Q: A tryptophan sits on a helix of our target, an acyl-CoA thioesterase, near a strand that a binder can pair with. How does the starting 68-residue minibinder meet this site?

Target: MPADTNAYGDIFGGWLVSLMDAAAGLIAARRAKGRAVTVAMDGMQFLHPVKVGDEVSVYGEITRVGRTSMTIQVEAWRRLRESEDTCKVTEAVFTFVAIDENGRPRPVGG

Starting binder: DDEDDKILVIVFLGEGTKEGYPEDGYLYIFFFNKNDELVYKDKIKLTSDSKNIESLRKIFYEEYKKFR

Here is the predicted structure of the unmutated complex.
């Protein structure tokens, strides 16, 4: 399916999930100083639609670092353009694992 | 190190203007330390060719390579 929107301008949830994963992946890779991969996404519920023309904000925070894993709380919000009207669209807890060049788990930071 | 554990990403995909011309979008990437101080910022202009999920994945992959 080539389009990220339907005929009415709604953004598909898969696009938003991909954005959330990408954002969490950046902070995970920064903390791990290398590659990290998603191993779990928990708790995701889409509370509101997002439309083309909305501004989407994704916040991510690492809340726990284990030996090889990182737990990241992620929230997505939309704001109507030219407005202060915002609402939370979804949130989830992502788990990433730091990996070595062979794709095997490694300690975070080395 | 563990102080840079917060990220904010802001995306606007663009839309038509009142005049009917396509509007470019934008992507911001911000990292913050635990004291909420900004420690990294990037801005990317999104054009009609860079608004779909495939193009966004490429942009994030380029950002990702900075941290390998």
């Amino acid at each position: 399916m080539p389009a990220d929107t339907n005929a009415y301008g709604d953004i598909f949830g898969g696009w938003l999930v991909s954005l959330m994963d990408a954002a969490a992946g950046l902070i995970a890779a920064r903390r791990a100083k290398g590659r990290a991969v998603t191993v779990a996404m928990d708790g995701m519920q889409f509370l509101h639609p997002v439309k083309v023309g909305d501004e989407v904000s994704v916040y991510g925070e690492i809340t726990r670092v284990g030996r090889t894993s990182m737990t990241i709380q992620v929230e997505a919000w939309r704001r109507l353009r030219e407005s202060e009207d915002t609402c939370k669209v979804t949130e989830a807890v992502f788990t990433f694992v730091a990996i070595d060049e062979n794709g095997r788990p490694r300690p975070v930071g080395g | 190190d563990d102080e840079d554990d917060k990220i904010l990403v802001i995306v606007f995909l663009g839309e038509g203007t009142k005049e009917g011309y396509p509007e470019d979008g934008y992507l911001y990437i911000f990292f913050f330390n635990k004291n909420d101080e900004l420690v990294y910022k990037d801005k990317i202009k999104l054009t009609s060719d860079s608004k779909n999920i495939e193009s966004l994945r490429k942009i994030f992959y380029e950002e990702y390579k900075k941290f390998r």

A: Its first strand pairs with the target's, as binder I7, V9 and V11 form backbone hydrogen bonds with target G60, V58 and V56. That strand and the binder's helix cover the tryptophan, target W15, and a hydrophobic stretch including target L19, A23, L26 and I27. However plausible, all structures and binding effects here are computed, not measured.

Q: The first trial makes E3N, G16P and K51Q. Is the binder worse afterward?

A: No, it is predicted to bind better. Binder N3 now rests against target R31 and P16 against target Y8, where neither old residue had a stable contact. Q51, like the lysine, only grazes target W15. No single mutation can be credited, and all three enter the running best.

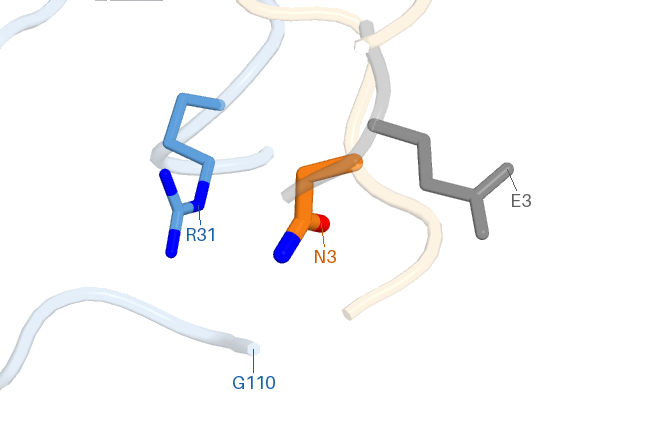
E3N near target R31 and G110, with the old side chain gray, the new one orange and target residues blue. Each close-up shows one of several predicted models, with close polar atoms joined by dashes; the text follows the consensus of the predictions, so the two can differ.

Q: Would N3E, I7A and E15S make binding worse or better?

A: Far worse, by prediction. Binder E3 lets go of target R31. A7 keeps its backbone bond but no longer reaches target A23 or L26, and S15 trades packing on target V52 and G53 for a hydrogen bond to R81. Lost hydrophobic contact is one plausible cause.

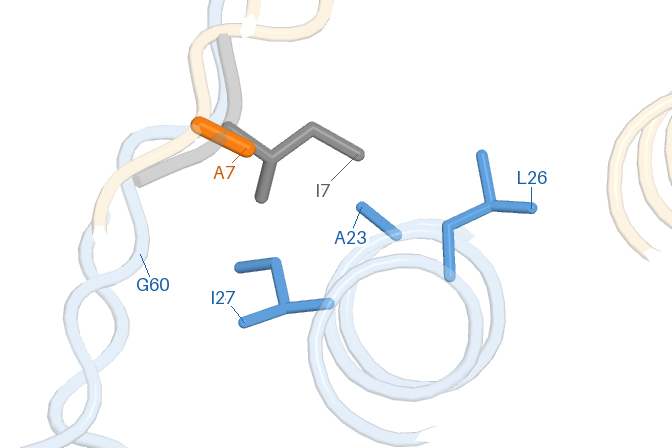
I7A with target A23, L26, I27 and G60.

Q: Is combining D5E, L8I and N52H neutral for binding?

A: No, it is predicted to be very detrimental, with no reliable bound arrangement. Binder D5 had a salt bridge to target R31 and a backbone bond to target I62, while L8 only brushed the target strand and N52 had no stable contact. The responsible mutation is unclear.

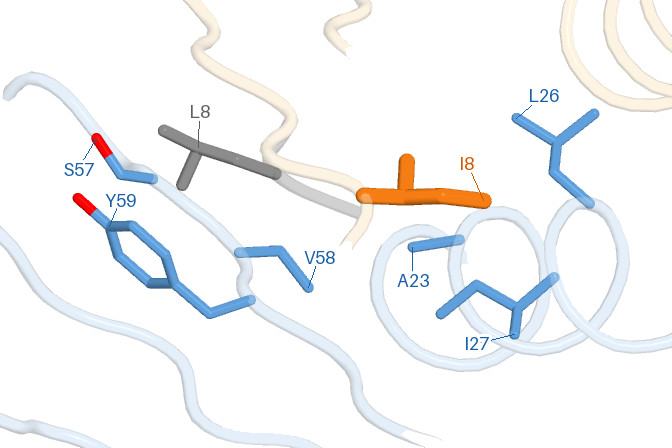
L8I with target S57, V58 and Y59 and nearby helix residues.

Q: Is the binder worse after F60V than the running best?

A: Yes, modelled binding is worse. From the binder's helix, F60 spans target L19, A22 and L26, whereas valine reaches only L26. Binder R57 gains a salt bridge to target D21, but that apparently cannot replace the ring's broad cover of nonpolar surface.

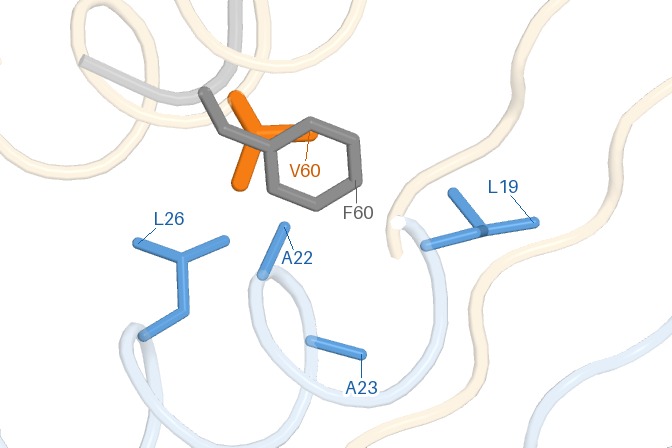
F60V facing target L19, A22, A23 and L26.

Q: Would E23D, F31V and F60V together weaken binding or strengthen it?

A: Weaken it greatly, in the prediction, and no dependable complex emerges. All three shorten interface side chains: binder E23 paired with target R81, F31 lay against target L26, I27 and R30, and F60 covered the same helix. Removing both rings probably leaves that helix poorly covered.

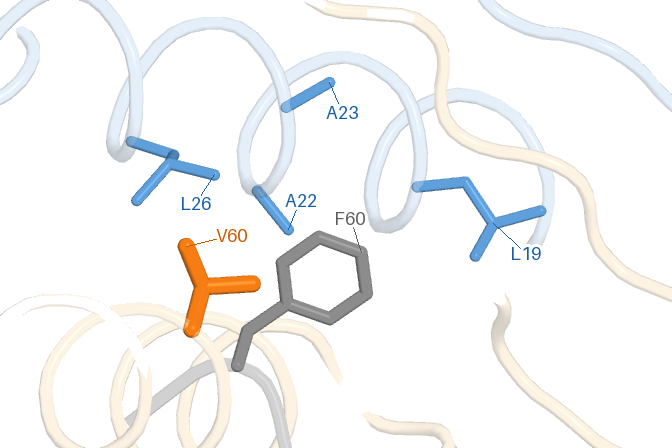
The F60V mutation with target L19, A22, A23 and L26.

Q: Are I10L, L13Y and F67Y neutral as a set?

A: No, they are computed to be detrimental. Binder L10 moves from target E55 to S57, Y13 adds a hydrogen bond to target W15, and Y67 bonds to target R30 and G34. Meanwhile binder F12 loses target G53 and R81. New hydrogen bonds may gain little, since polar groups give up water to form them.

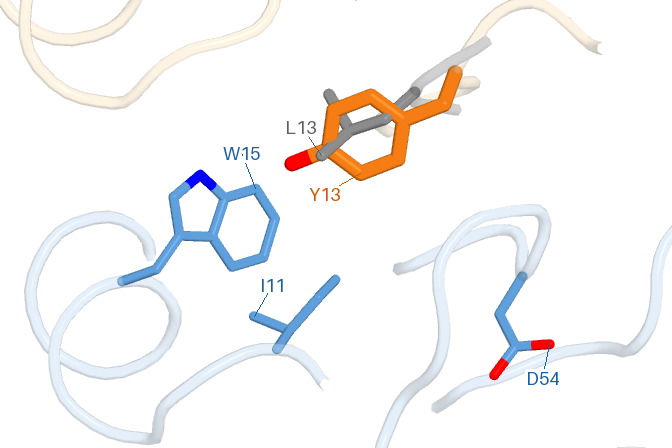
L13Y beside target I11, W15 and D54.

Q: Does D5I leave the binder worse than the running best?

A: No, it is predicted to bind better, and D5I is carried forward. The aspartate's salt bridge to target R31 and backbone bond to target I62 give way to packing on target I27 and R30. Binder D1 now pairs with R31, though binder D4 loses R30. Isoleucine seems to extend the hydrophobic interface while another aspartate takes over the charge pairing.

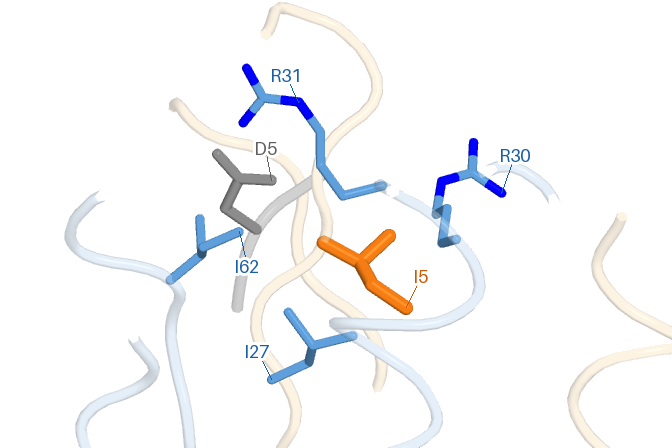
D5I among target I27, R30, R31 and I62.

Q: Would I7A alone make binding worse or better?

A: Far worse, as modelled. Binder I7 lies against target A23, L26 and I27, and alanine retains only I27. The backbone bond to target G60 survives, which suggests that strand pairing needs the support of a side chain large enough to fill the space against the helix.

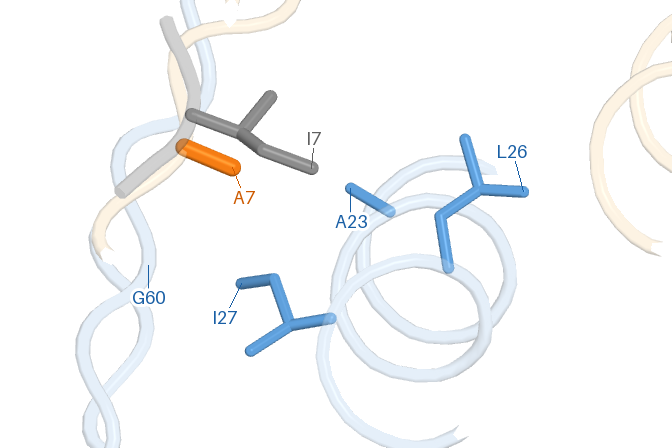
I7A facing target A23, L26, I27 and G60.

Q: Is G25A neutral as far as binding goes?

A: No, it is predicted to be detrimental. Neither residue has a lasting target contact, yet neighbouring binder Y26 loses its hydrogen bond to target E55, and binder F12 leaves target G53 and R81. Glycine may permit a local shape that a methyl group disturbs.

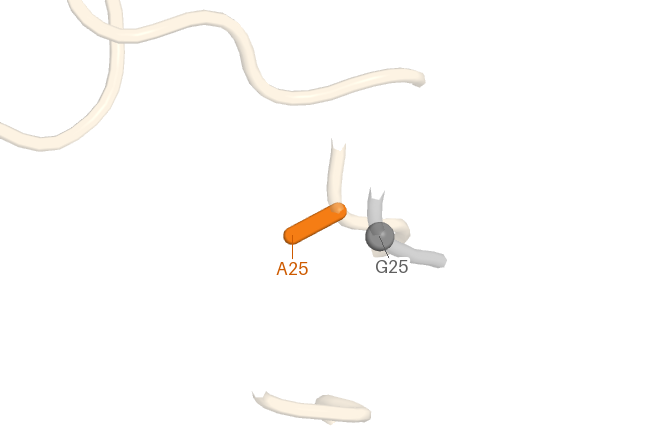
G25A, with no target residue close enough to draw.

Q: Is the binder worse after I7A, Q51K and I53S?

A: Yes, predicted binding is far worse, and the binder shifts. A7 again loses target A23 and L26, K51 loses a backbone hydrogen bond to target W15, and S53 keeps target S18 but not L19. Given its effect alone, I7A could account for this.

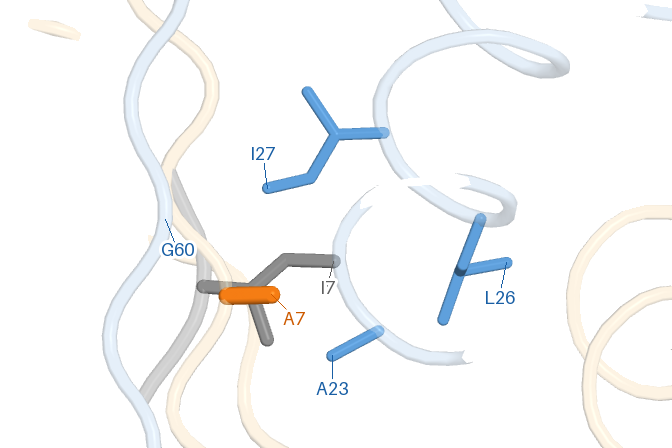
The I7A mutation beside target A23, L26, I27 and G60.

Q: Would I7A with F12T and S50H hurt or help?

A: Hurt greatly, according to the prediction. The binder moves, with A7 again short of target A23 and L26. T12 merely skims target D54 and E55, where phenylalanine rested on target G53 and R81. Binder position 50 makes no stable contact either way. Neither companion rescues I7A.

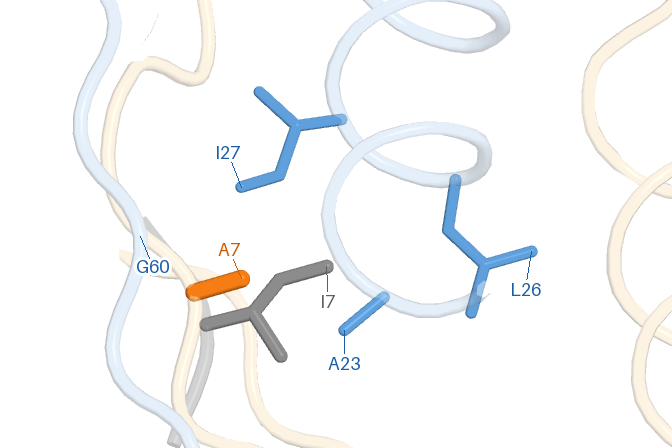
I7A shown with target A23, L26, I27 and G60.

Q: Is G20M a neutral mutation?

A: No, it is modelled as detrimental. This loop position holds no target residue before or after, although binder D1 and N3 lose their links to target R31 and R30. Direct contacts do not explain the result.

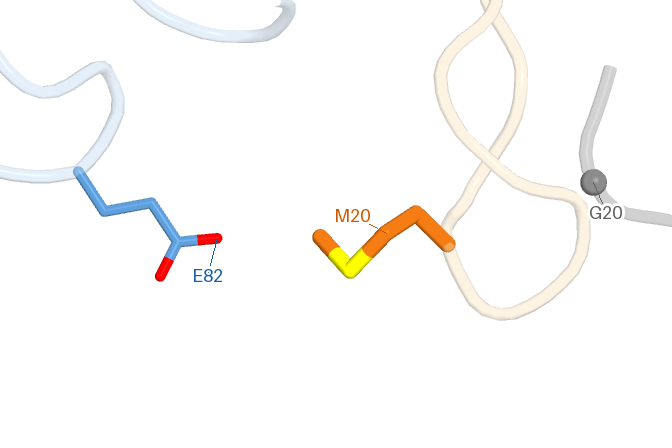
G20M near target E82, with the old binder laid onto the new pose.

Q: Do I5Q, F12D and Y26N make a worse binder than the running best?

A: Yes, a far worse one in the prediction, and it sits differently. Binder Q5 bonds to the backbone of target I62 but gives up packing on target I27 and R30. D12 puts a negative charge near target E55, and N26 loses the tyrosine's hydrogen bond to that glutamate. Repulsion and lost packing may both contribute.

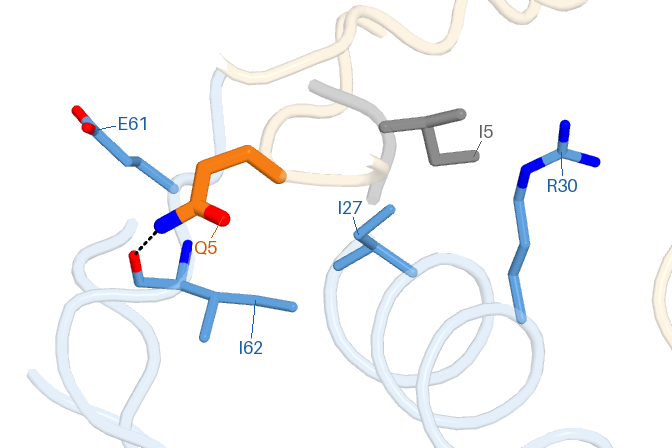
I5Q with target I27, R30, E61 and I62.

Q: Would I10T make binding worse or better?

A: Neither: predicted binding is about the same, so the running best keeps I10. Threonine still lies against target E55 and adds a hydrogen bond to target S57, while binder I5 loses target I27. Being beta-branched like isoleucine, threonine probably suits both the strand and these polar neighbours.

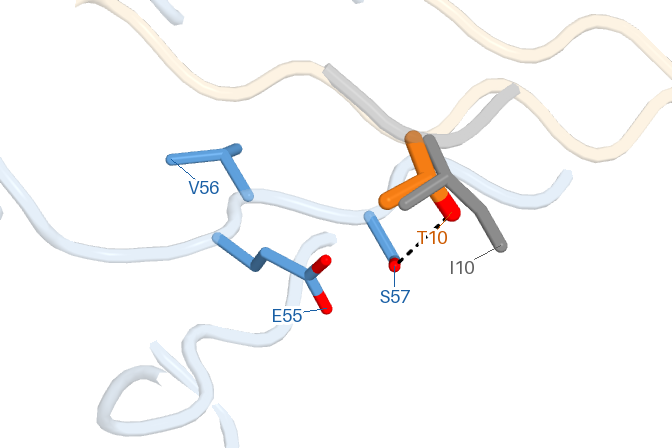
I10T beside target E55, V56 and S57.

Q: Is I10T combined with F12Y and I53S neutral?

A: Yes, about neutral as computed, and none is kept. Binder T10 again bonds to target S57, and Y12 holds target G53 but not R81. S53 exchanges packing on target S18 and L19 for a backbone hydrogen bond to target D4. Gains and losses may cancel.

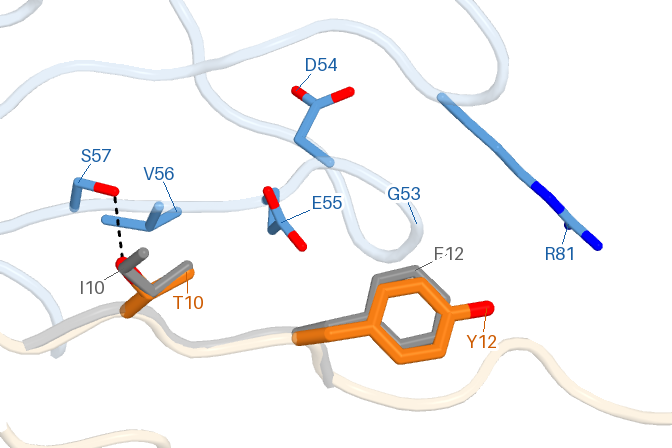
F12Y and I10T with target G53, E55, S57 and R81.

Q: Is the binder worse after D1F, L13T and G20A?

A: Yes, it is expected to bind far worse. Binder F1 cannot keep the salt bridge to target R31, and T13 hardly reaches target W15, where leucine nestled against both I11 and W15. Binder A20 makes no stable contact. Either loss could matter, as could replacing the glycine.

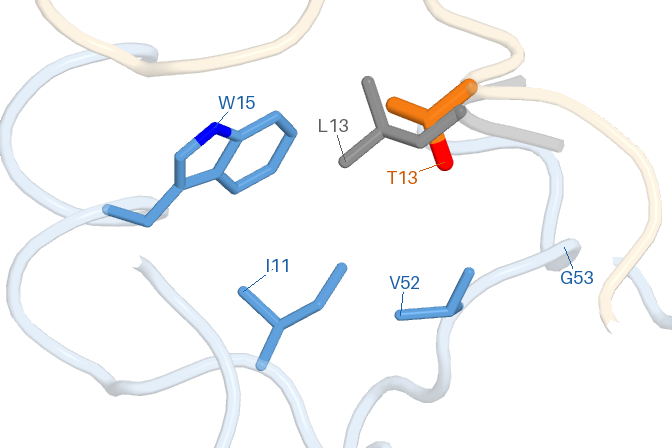
L13T near target I11, W15, V52 and G53.

Q: Would K6R, L13A and E15R weaken binding or strengthen it?

A: Weaken it sharply, by prediction, leaving no trustworthy placement. Binder K6 lay on target Y59 and E61, L13 on target I11 and W15, and E15 paired with target R81. Alanine probably uncovers the tryptophan, while the charge reversal may repel R81.

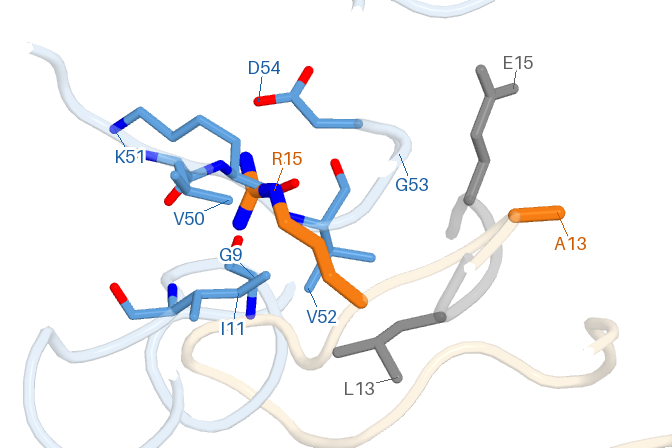
L13A and E15R laid onto the earlier design's pose, near target I11, V52, G53 and D54.

Q: Is G14M neutral for binding?

A: No, its predicted effect is detrimental. Methionine only brushes target V52, as glycine did, and adjacent binder E15 loses its salt bridge to target R81. The loop may need glycine's backbone freedom to position that glutamate.

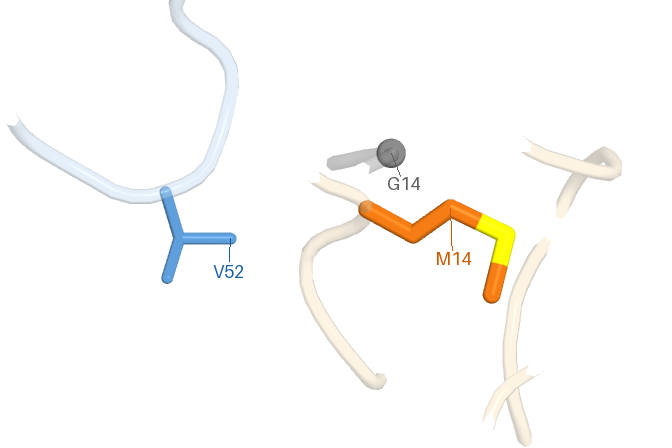
G14M beside target V52.

Q: Is the binder worse after L8M than the running best?

A: No, modelled binding is about the same, and L8 stays. Both side chains rest on target Y59, so either hydrophobic residue seems adequate. Binder K6 gains a salt bridge to target E61 as binder E15 loses its own to target R81.

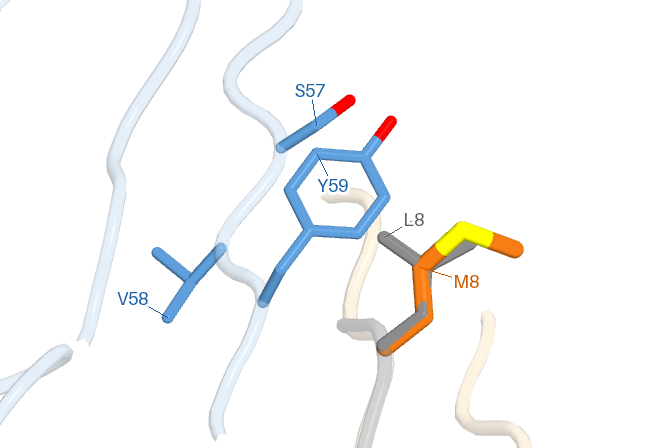
L8M with target S57, V58 and Y59.

Q: Which design is best overall?

A: The one carrying E3N, D5I, G16P and K51Q. It is predicted to bind far better than the start, with a confidently modelled interface.

Final binder: DDNDIKILVIVFLGEPTKEGYPEDGYLYIFFFNKNDELVYKDKIKLTSDSQNIESLRKIFYEEYKKFR

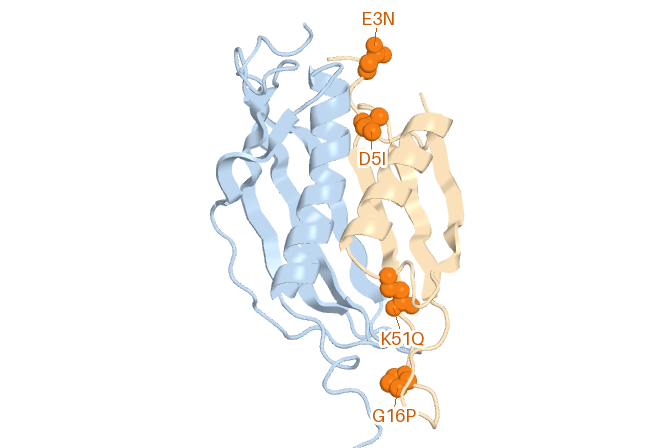
The final complex, with the target pale blue, the binder pale orange and side chains that differ from the start as orange spheres.

Q: What does this target want from a binder?

A: The predictions favor a strand paired with target V56, V58 and G60, backed by substantial hydrophobic side chains against the target helix. Single mutations support isoleucine at binder 7 for target A23, L26 and I27, phenylalanine at 60 for target L19, A22 and L26, and isoleucine at 5 for target I27 and R30.

Combined trials suggest, less firmly, leucine at binder 13 against target W15, an aromatic ring at 12, and acidic partners for target R31 and R81. Binder position 8 tolerates methionine, and 10 tolerates threonine.

The predictions disfavor shrinking binder I7 or F60, and probably placing a negative charge beside target E55. They also favor keeping binder glycines 14, 20 and 25, even though these make little or no contact with the target.